This site asks a binder to cover greasy surface while accommodating the charged and polar groups around it. A leucine, a methionine and isoleucines lie among long lysine and arginine side chains, with glutamate and asparagine nearby needing hydrogen-bond partners. The target is a RelE/StbE family addiction module toxin from Leptotrichia wadei, and the binder is a nanobody. All structures and outcomes here come from computational prediction, and real binding may differ.

Target sequence: MKYKVIIREKAEKQLNKLDNSIKLKIMRYIKQNLNETDNPKKFGKALRYNLKGFWRYQVENYRIIAKIEESELFILVVQINKRDKIYI

Starting nanobody: QVQLQESGGGLVQAGGSLRLSCAASGTIDIFNIMGWYRQAPGKEREFVATIGYAGSTDYADSVKGRFTISRDNAKNTVYLQMNSLKPEDTAVYYCAVKDYFSDSYDYWGQGTQVTVSS

In silico complex, binder last:
């Protein structure tokens, strides 16, 4: 079973504000490790407390915050931010 | 492989409106950017607008507030709503698509003529 990545518009806007080099690295990471994966948790960490139910993946100094929808086989990317600036 | 077909061009009076469509054949996903470019006679092709798969947009300064790019992912189609048209908007309008990882646009449409008369 393969998961599809969905990027919400707010996260796409965050991505598009980044320098092209890190933007491409993040998108390449998503393509290689998340989109069409059968194991969306493999390289991620489950978040706790006020972010319970979300997962994070790291690319350099940036985090991809996502929700894994197991019944629909989606990975919903909700935020892409620097490590020290996560706001949900 | 992506093929692009523009439509909706034509002749319009200054101050009028037109809506261009770009239907894509083939796979378009989150790893693609689509856009509109235009070329007037004797001039270089210039950027008009882009839209990401999730709907984020960018515009040339000369069209901000007058043109709106949108998309319908179910129809694999991108639109350009052009309002408050001016004679200087006269050009052939091209739809284009690129992969995020490409340095340039990979596929171009044939173009559609927009002529704005004074």

Residues are numbered sequentially along each chain, without an antibody numbering scheme. In the starting model, the binder's CDR1 loop lays Ile30 against target strand residues Val5 and Ile7, and Phe31 against target Met27, Ile30, Lys31 and Asn35. In CDR2, binder residues Tyr53, Ala54, Gly55 and Ser56 make backbone hydrogen bonds to target Glu12, and Ser56 also bonds to Asn16. In CDR3, binder Tyr100 meets target Lys23 and Met27 and hydrogen-bonds to Asn16, while binder Phe101 covers target Met27, Arg28 and Lys31. Every substitution is in the binder, and each variant is built on and compared with the best design so far.

Combining Ile30 to Tyr, Gly52 to Arg and Gly55 to Tyr is predicted to diminish binding. Binder Tyr30 trades target Val5 for Ile6 while keeping Ile7. Arg52 hydrogen-bonds to target Asn16 where the glycine only grazed Glu12, and Tyr55 adds contact with target Glu9 and Glu12. Binder Tyr53 gains contact with target Glu12 and Met27, and binder Asp99 forms a salt bridge with target Lys31. However, Tyr53 loses its backbone bond to Glu12, and binder Ala54 and Ser56 no longer nestle against that glutamate. Loosening this grip may outweigh the gains, though no single substitution can be blamed. The starting design stays.

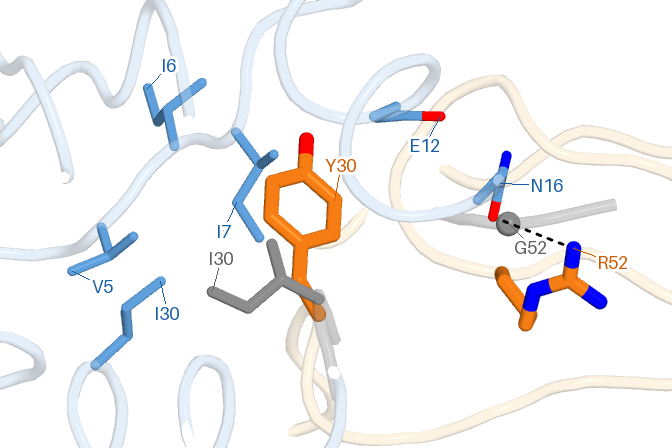
Ile30 to Tyr and Gly52 to Arg beside target Val5, Ile6, Ile7, Glu12 and Asn16, with old side chains gray, new ones orange and target residues blue. Each close-up shows one of several predicted models, with close polar atoms joined by dashes; the text goes by what most predictions agree on, which may be fewer bonds.

Asp29 to Asn, Asp103 to Pro and Ser104 to Arg together are predicted to boost binding. None of these CDR1 and CDR3 positions has a lasting contact with the target before or after. The variant removes two negative charges, adds a positive one and may stiffen CDR3 with proline, but the contacts do not reveal which change matters. All three substitutions are carried forward.

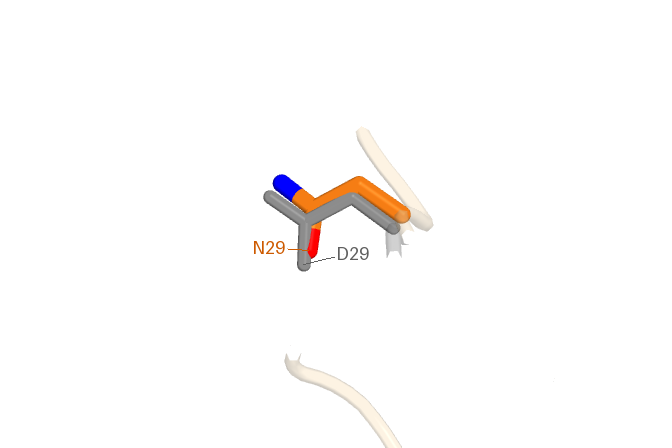
Asp29 to Asn, with no target residue close enough to be drawn.

Tyr53 to Arg, Ala54 to Arg and Gly55 to Lys, made together, are predicted to diminish binding sharply. The original residues all make backbone hydrogen bonds to target Glu12, whereas the variant cannot be placed reliably on the target. Positive charge might seem a natural match for glutamate, but three long, basic side chains may crowd the turn or disturb the shape that presents its backbone. They are discarded.

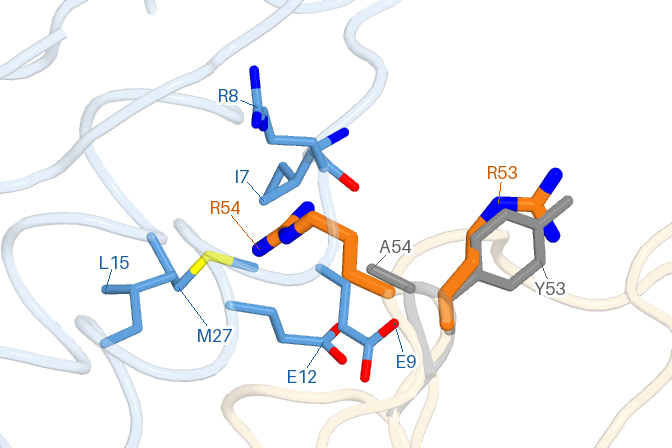
Ala54 to Arg and Tyr53 to Arg, overlaid on the earlier design's pose near target Ile7, Arg8, Glu9, Glu12, Leu15 and Met27.

Ile33 to Val is predicted to diminish binding greatly, and the position of the nanobody on the target becomes uncertain. This CDR1 isoleucine has no persistent target contact, so the interface offers no direct explanation. The lost carbon may help support the neighbouring loops. Ile33 stays.

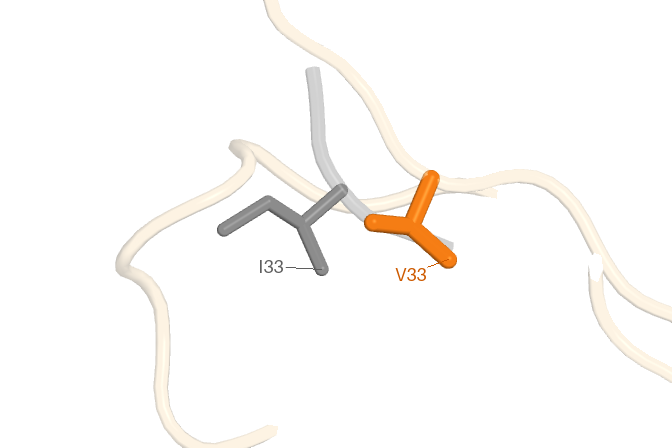
Ile33 to Val, with no target residue within drawing range.

With Asp58 to Asn, binding is predicted to diminish. Neither side chain at this CDR2 position engages the target steadily, leaving the cause unclear. Removing negative charge is evidently no general recipe, and the aspartate is retained.

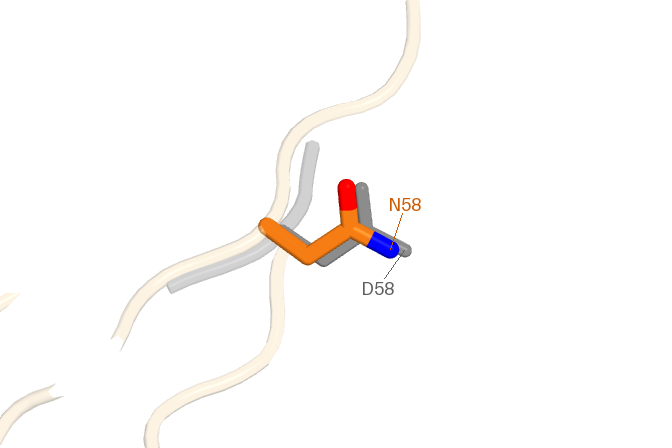
Asp58 to Asn, shown without target residues because none is near enough.

Gly52 to Arg, Ser56 to Arg and Tyr100 to Ser are jointly predicted to diminish binding severely. In the best design so far, Gly52 skims target Glu12, Ser56 hydrogen-bonds to target Glu12 and Asn16 and touches Lys13, and Tyr100 lies across target Lys23, Leu24 and Met27. The variant has no dependable docked arrangement. It adds bulk at the polar patch while taking a ring from the greasy one, and either could be responsible. Nothing is kept.

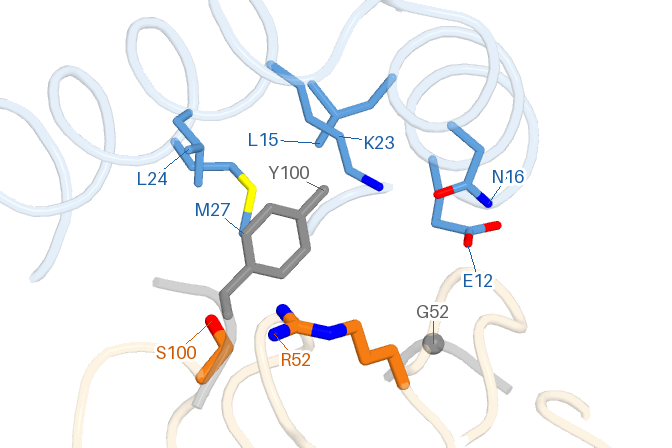
Tyr100 to Ser and Gly52 to Arg with target Glu12, Leu15, Asn16, Lys23, Leu24 and Met27.

Ala54 to Trp is predicted to diminish binding substantially. The alanine sits against target Glu12 while its backbone bonds to it, and with tryptophan the model finds no convincing placement. An indole ring probably needs more room than this close approach allows, so alanine remains.

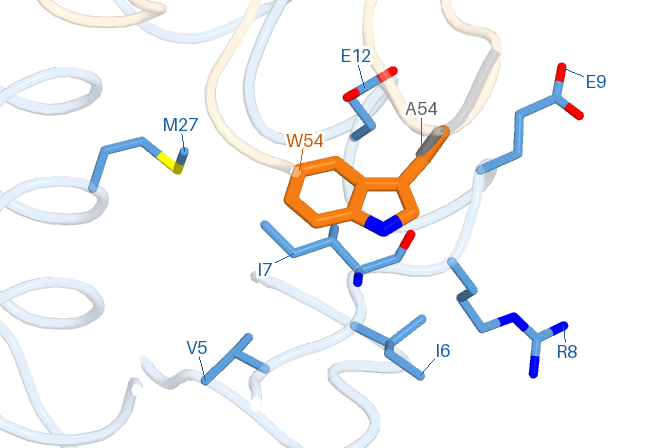
Ala54 to Trp, superimposed on the earlier design's pose beside target Val5 through Glu9, Glu12 and Met27.

For Tyr100 to Arg, the prediction is greatly diminished binding, with no trustworthy pose. Tyrosine gives target Leu24, Met27 and Lys23 a broad ring to rest against. Arginine is a poorer cover for nonpolar surface and would bring positive charge near the lysine. The serine tried here also lacks a ring, though it came with other changes. Tyr100 is kept.

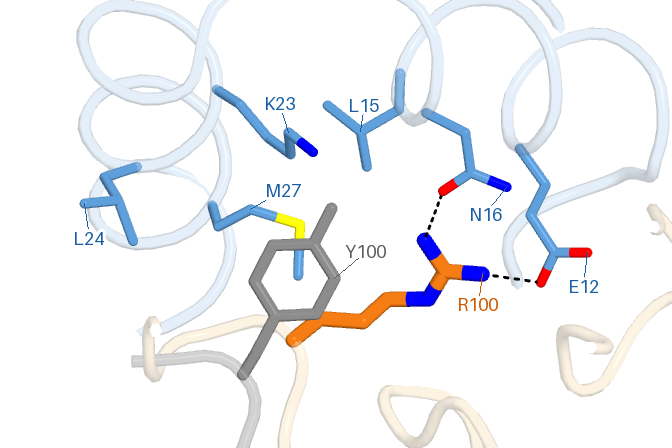
Tyr100 to Arg among target Glu12, Leu15, Asn16, Lys23, Leu24 and Met27.

Asn32 to His is predicted to boost binding. Neither residue makes a sustained target contact, so any benefit is presumably indirect. Histidine may help settle CDR1 next to binder Phe31, although the contacts cannot establish this. His32 joins the best design so far.

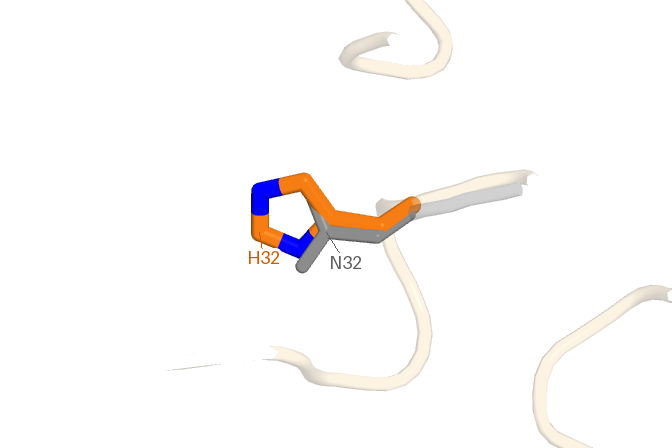
Asn32 to His, with no target residue near enough to appear.

Phe31 to Tyr is predicted to diminish binding steeply. The ring still meets target Met27 and Lys31, and the tyrosine hydrogen-bonds to target Asn35, but the snug contacts with target Ile30 and Asn35 disappear. Accommodating the hydroxyl may pull the ring out of its nonpolar seat, at a cost the new bond does not repay. Phenylalanine stays.

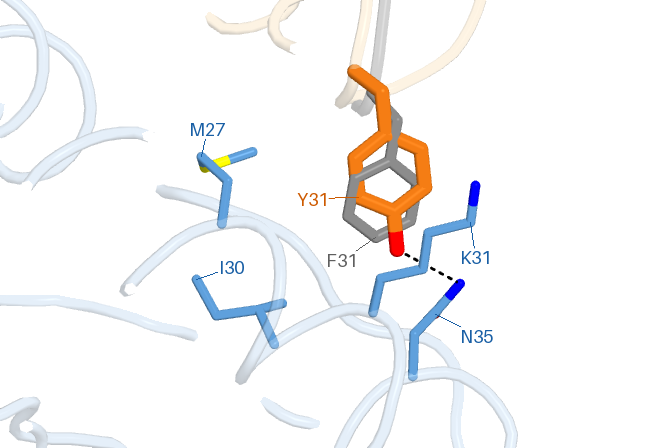
Phe31 to Tyr against target Met27, Ile30, Lys31 and Asn35.

Ser56 to Arg, this time alone, is predicted to diminish binding heavily, leaving the docking unresolved. Serine's short hydroxyl side chain suits the bridge between target Glu12 and Asn16. Arginine probably overshoots those partners and may be repelled by target Lys13. This substitution is thus unfavorable without its earlier companions, and it is dropped.

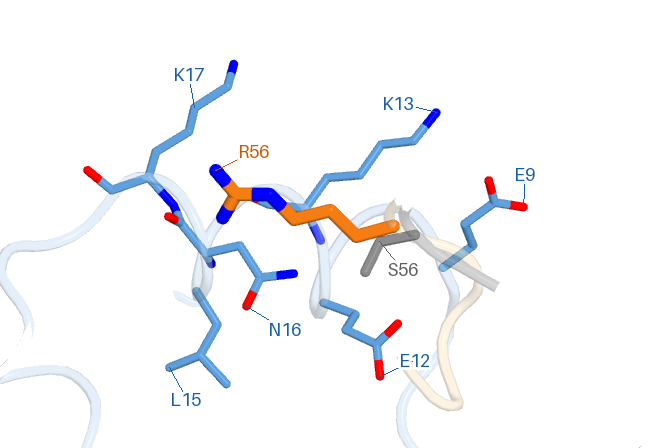
Ser56 to Arg, placed on the earlier design's pose near target Glu9, Glu12, Lys13, Leu15, Asn16 and Lys17.

A large drop in binding is predicted for Tyr53 to Met. The backbone bond to target Glu12 survives, and binder Asp99 even gains a salt bridge to target Lys31, so the contacts do not account for the result. The aromatic ring may brace the binder's loops in a way that flexible methionine cannot. Tyr53 is retained.

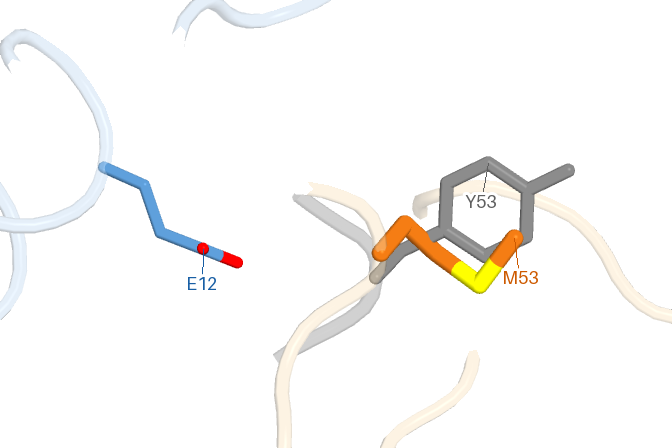
Tyr53 to Met next to target Glu12.

Making Phe31 to Thr, Gly52 to Asp and Ser56 to Tyr at once is predicted to diminish binding drastically, and no reliable complex emerges. Threonine probably cannot fill the ring's place by target Met27 and Ile30. Aspartate puts negative charge where glycine brushed target Glu12, and tyrosine is much bulkier than the serine linking that glutamate to Asn16. Their separate effects are unknown, and the set is discarded.

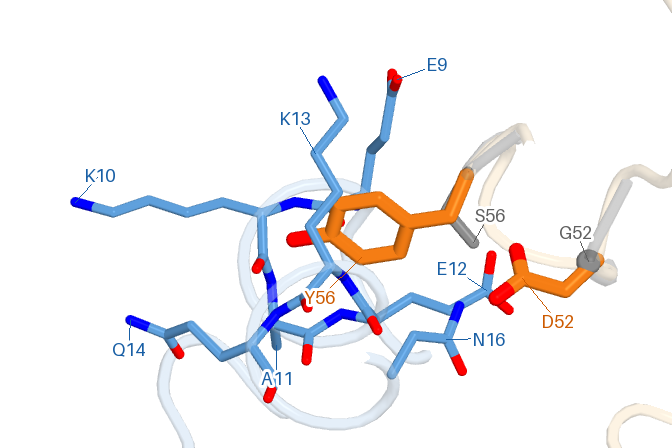
Ser56 to Tyr and Gly52 to Asp, overlaid on the earlier design's pose alongside target Glu9 through Gln14 and Asn16.

Tyr105 to Phe is predicted to boost binding. This CDR3 position has no steady hold on the target with either ring. Losing the hydroxyl could improve how the loop rests on the nanobody's body, but that is conjecture. Phe105 is carried forward.

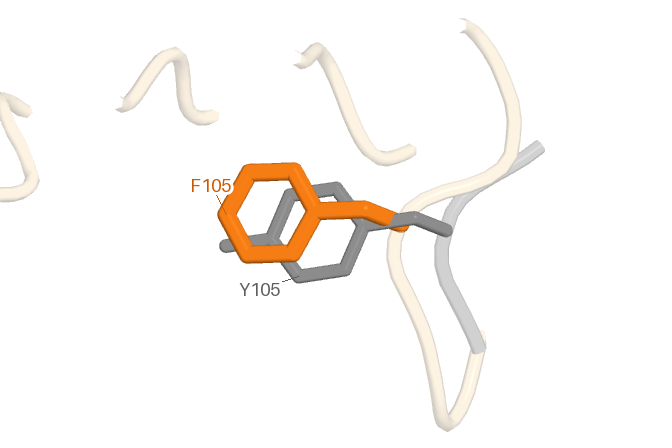
Tyr105 to Phe, with no target residue close enough to show.

Phe101 to Val is predicted to diminish binding. Valine still reaches target Met27, Arg28 and Lys31 and adds a backbone hydrogen bond with Arg28, but binder Tyr100 loses touch with target Leu24. The smaller side chain likely covers less of the helix and lets the loop shift. Phe101 stays.

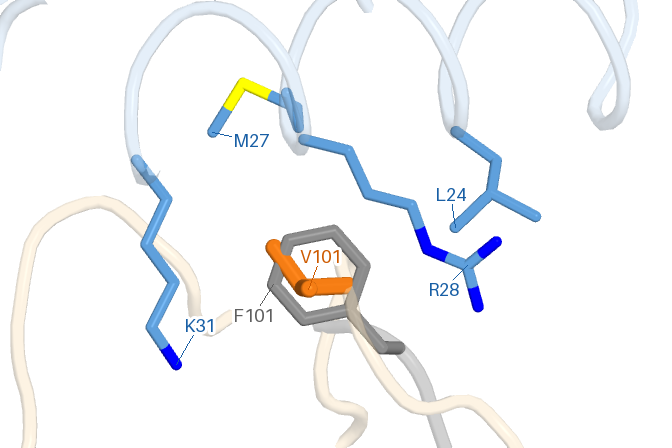
Phe101 to Val with target Leu24, Met27, Arg28 and Lys31.

Ser56 to Lys is predicted to diminish binding sharply. The serine's bonds to target Glu12 and Asn16 give way to an uncertain placement, as with arginine. Every replacement tried here is much larger than serine, suggesting that a compact fit matters more than a charge opposite to the glutamate's. Serine remains.

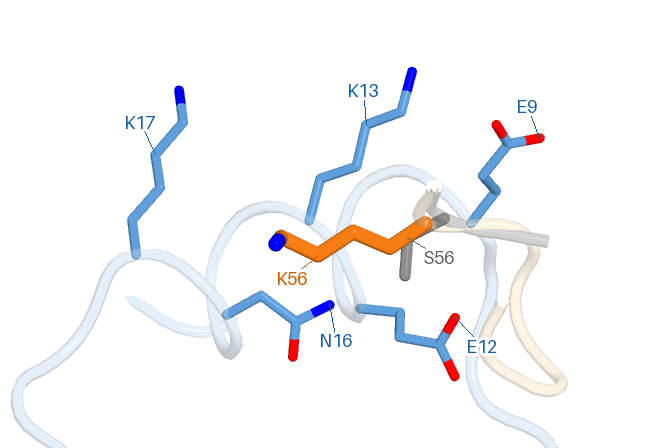
Ser56 to Lys, set on the earlier design's pose near target Glu9, Glu12, Lys13, Asn16 and Lys17.

With Phe31 to Leu, predicted binding diminishes greatly and the model settles on no clear pose. Leucine is hydrophobic, but its shorter, branched shape probably cannot span target Met27, Ile30, Lys31 and Asn35 as the ring does. Taken with the tyrosine result, this points to a seat for a flat, wholly nonpolar side chain. The substitution is not kept.

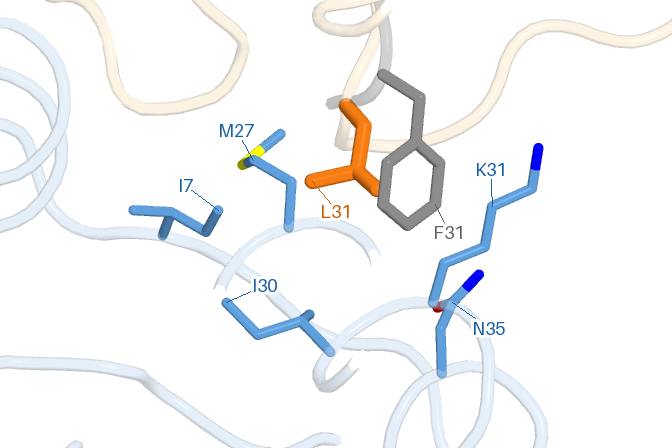
Phe31 to Leu beside target Ile7, Met27, Ile30, Lys31 and Asn35.

The best design overall carries Asp29 to Asn, Asn32 to His, Asp103 to Pro, Ser104 to Arg and Tyr105 to Phe. It is predicted to bind far better than the start, with a confidently modelled interface, although none of these five residues steadily contacts the target.

Final nanobody: QVQLQESGGGLVQAGGSLRLSCAASGTINIFHIMGWYRQAPGKEREFVATIGYAGSTDYADSVKGRFTISRDNAKNTVYLQMNSLKPEDTAVYYCAVKDYFSPRFDYWGQGTQVTVSS

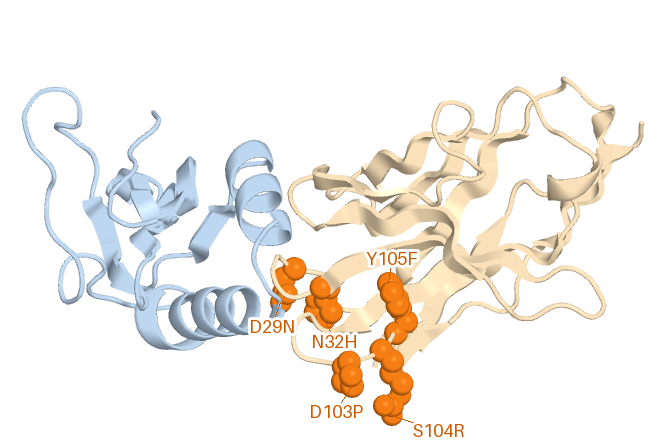
The whole final complex, with the target pale blue, the binder pale orange and side chains that differ from the start as orange spheres.

The predictions favor three aromatic side chains around target Met27: binder Phe31 reaching toward target Ile30 and Asn35, Tyr100 across target Lys23 and Leu24, and Phe101 against target Arg28 and Lys31. Binder Ile30 extends this nonpolar contact to target Val5 and Ile7, though it is never varied alone. At target Glu12, they favor a compact CDR2 turn that offers backbone hydrogen bonds, with small side chains at binder positions 54 and 56, the latter a serine that also reaches target Asn16. Binder Tyr53, Ile33 and Asp58 are best retained, as are Gly52 and Gly55, although the glycines are tested only in combinations.

The predictions disfavor bulky or long basic side chains in that turn, replacing the interface rings with nonaromatic groups, and adding a hydroxyl at binder position 31. An extra hydrogen bond or salt bridge is no assurance of progress. The modelled gains come from keeping the contacting residues and adjusting nearby positions in CDR1 and CDR3.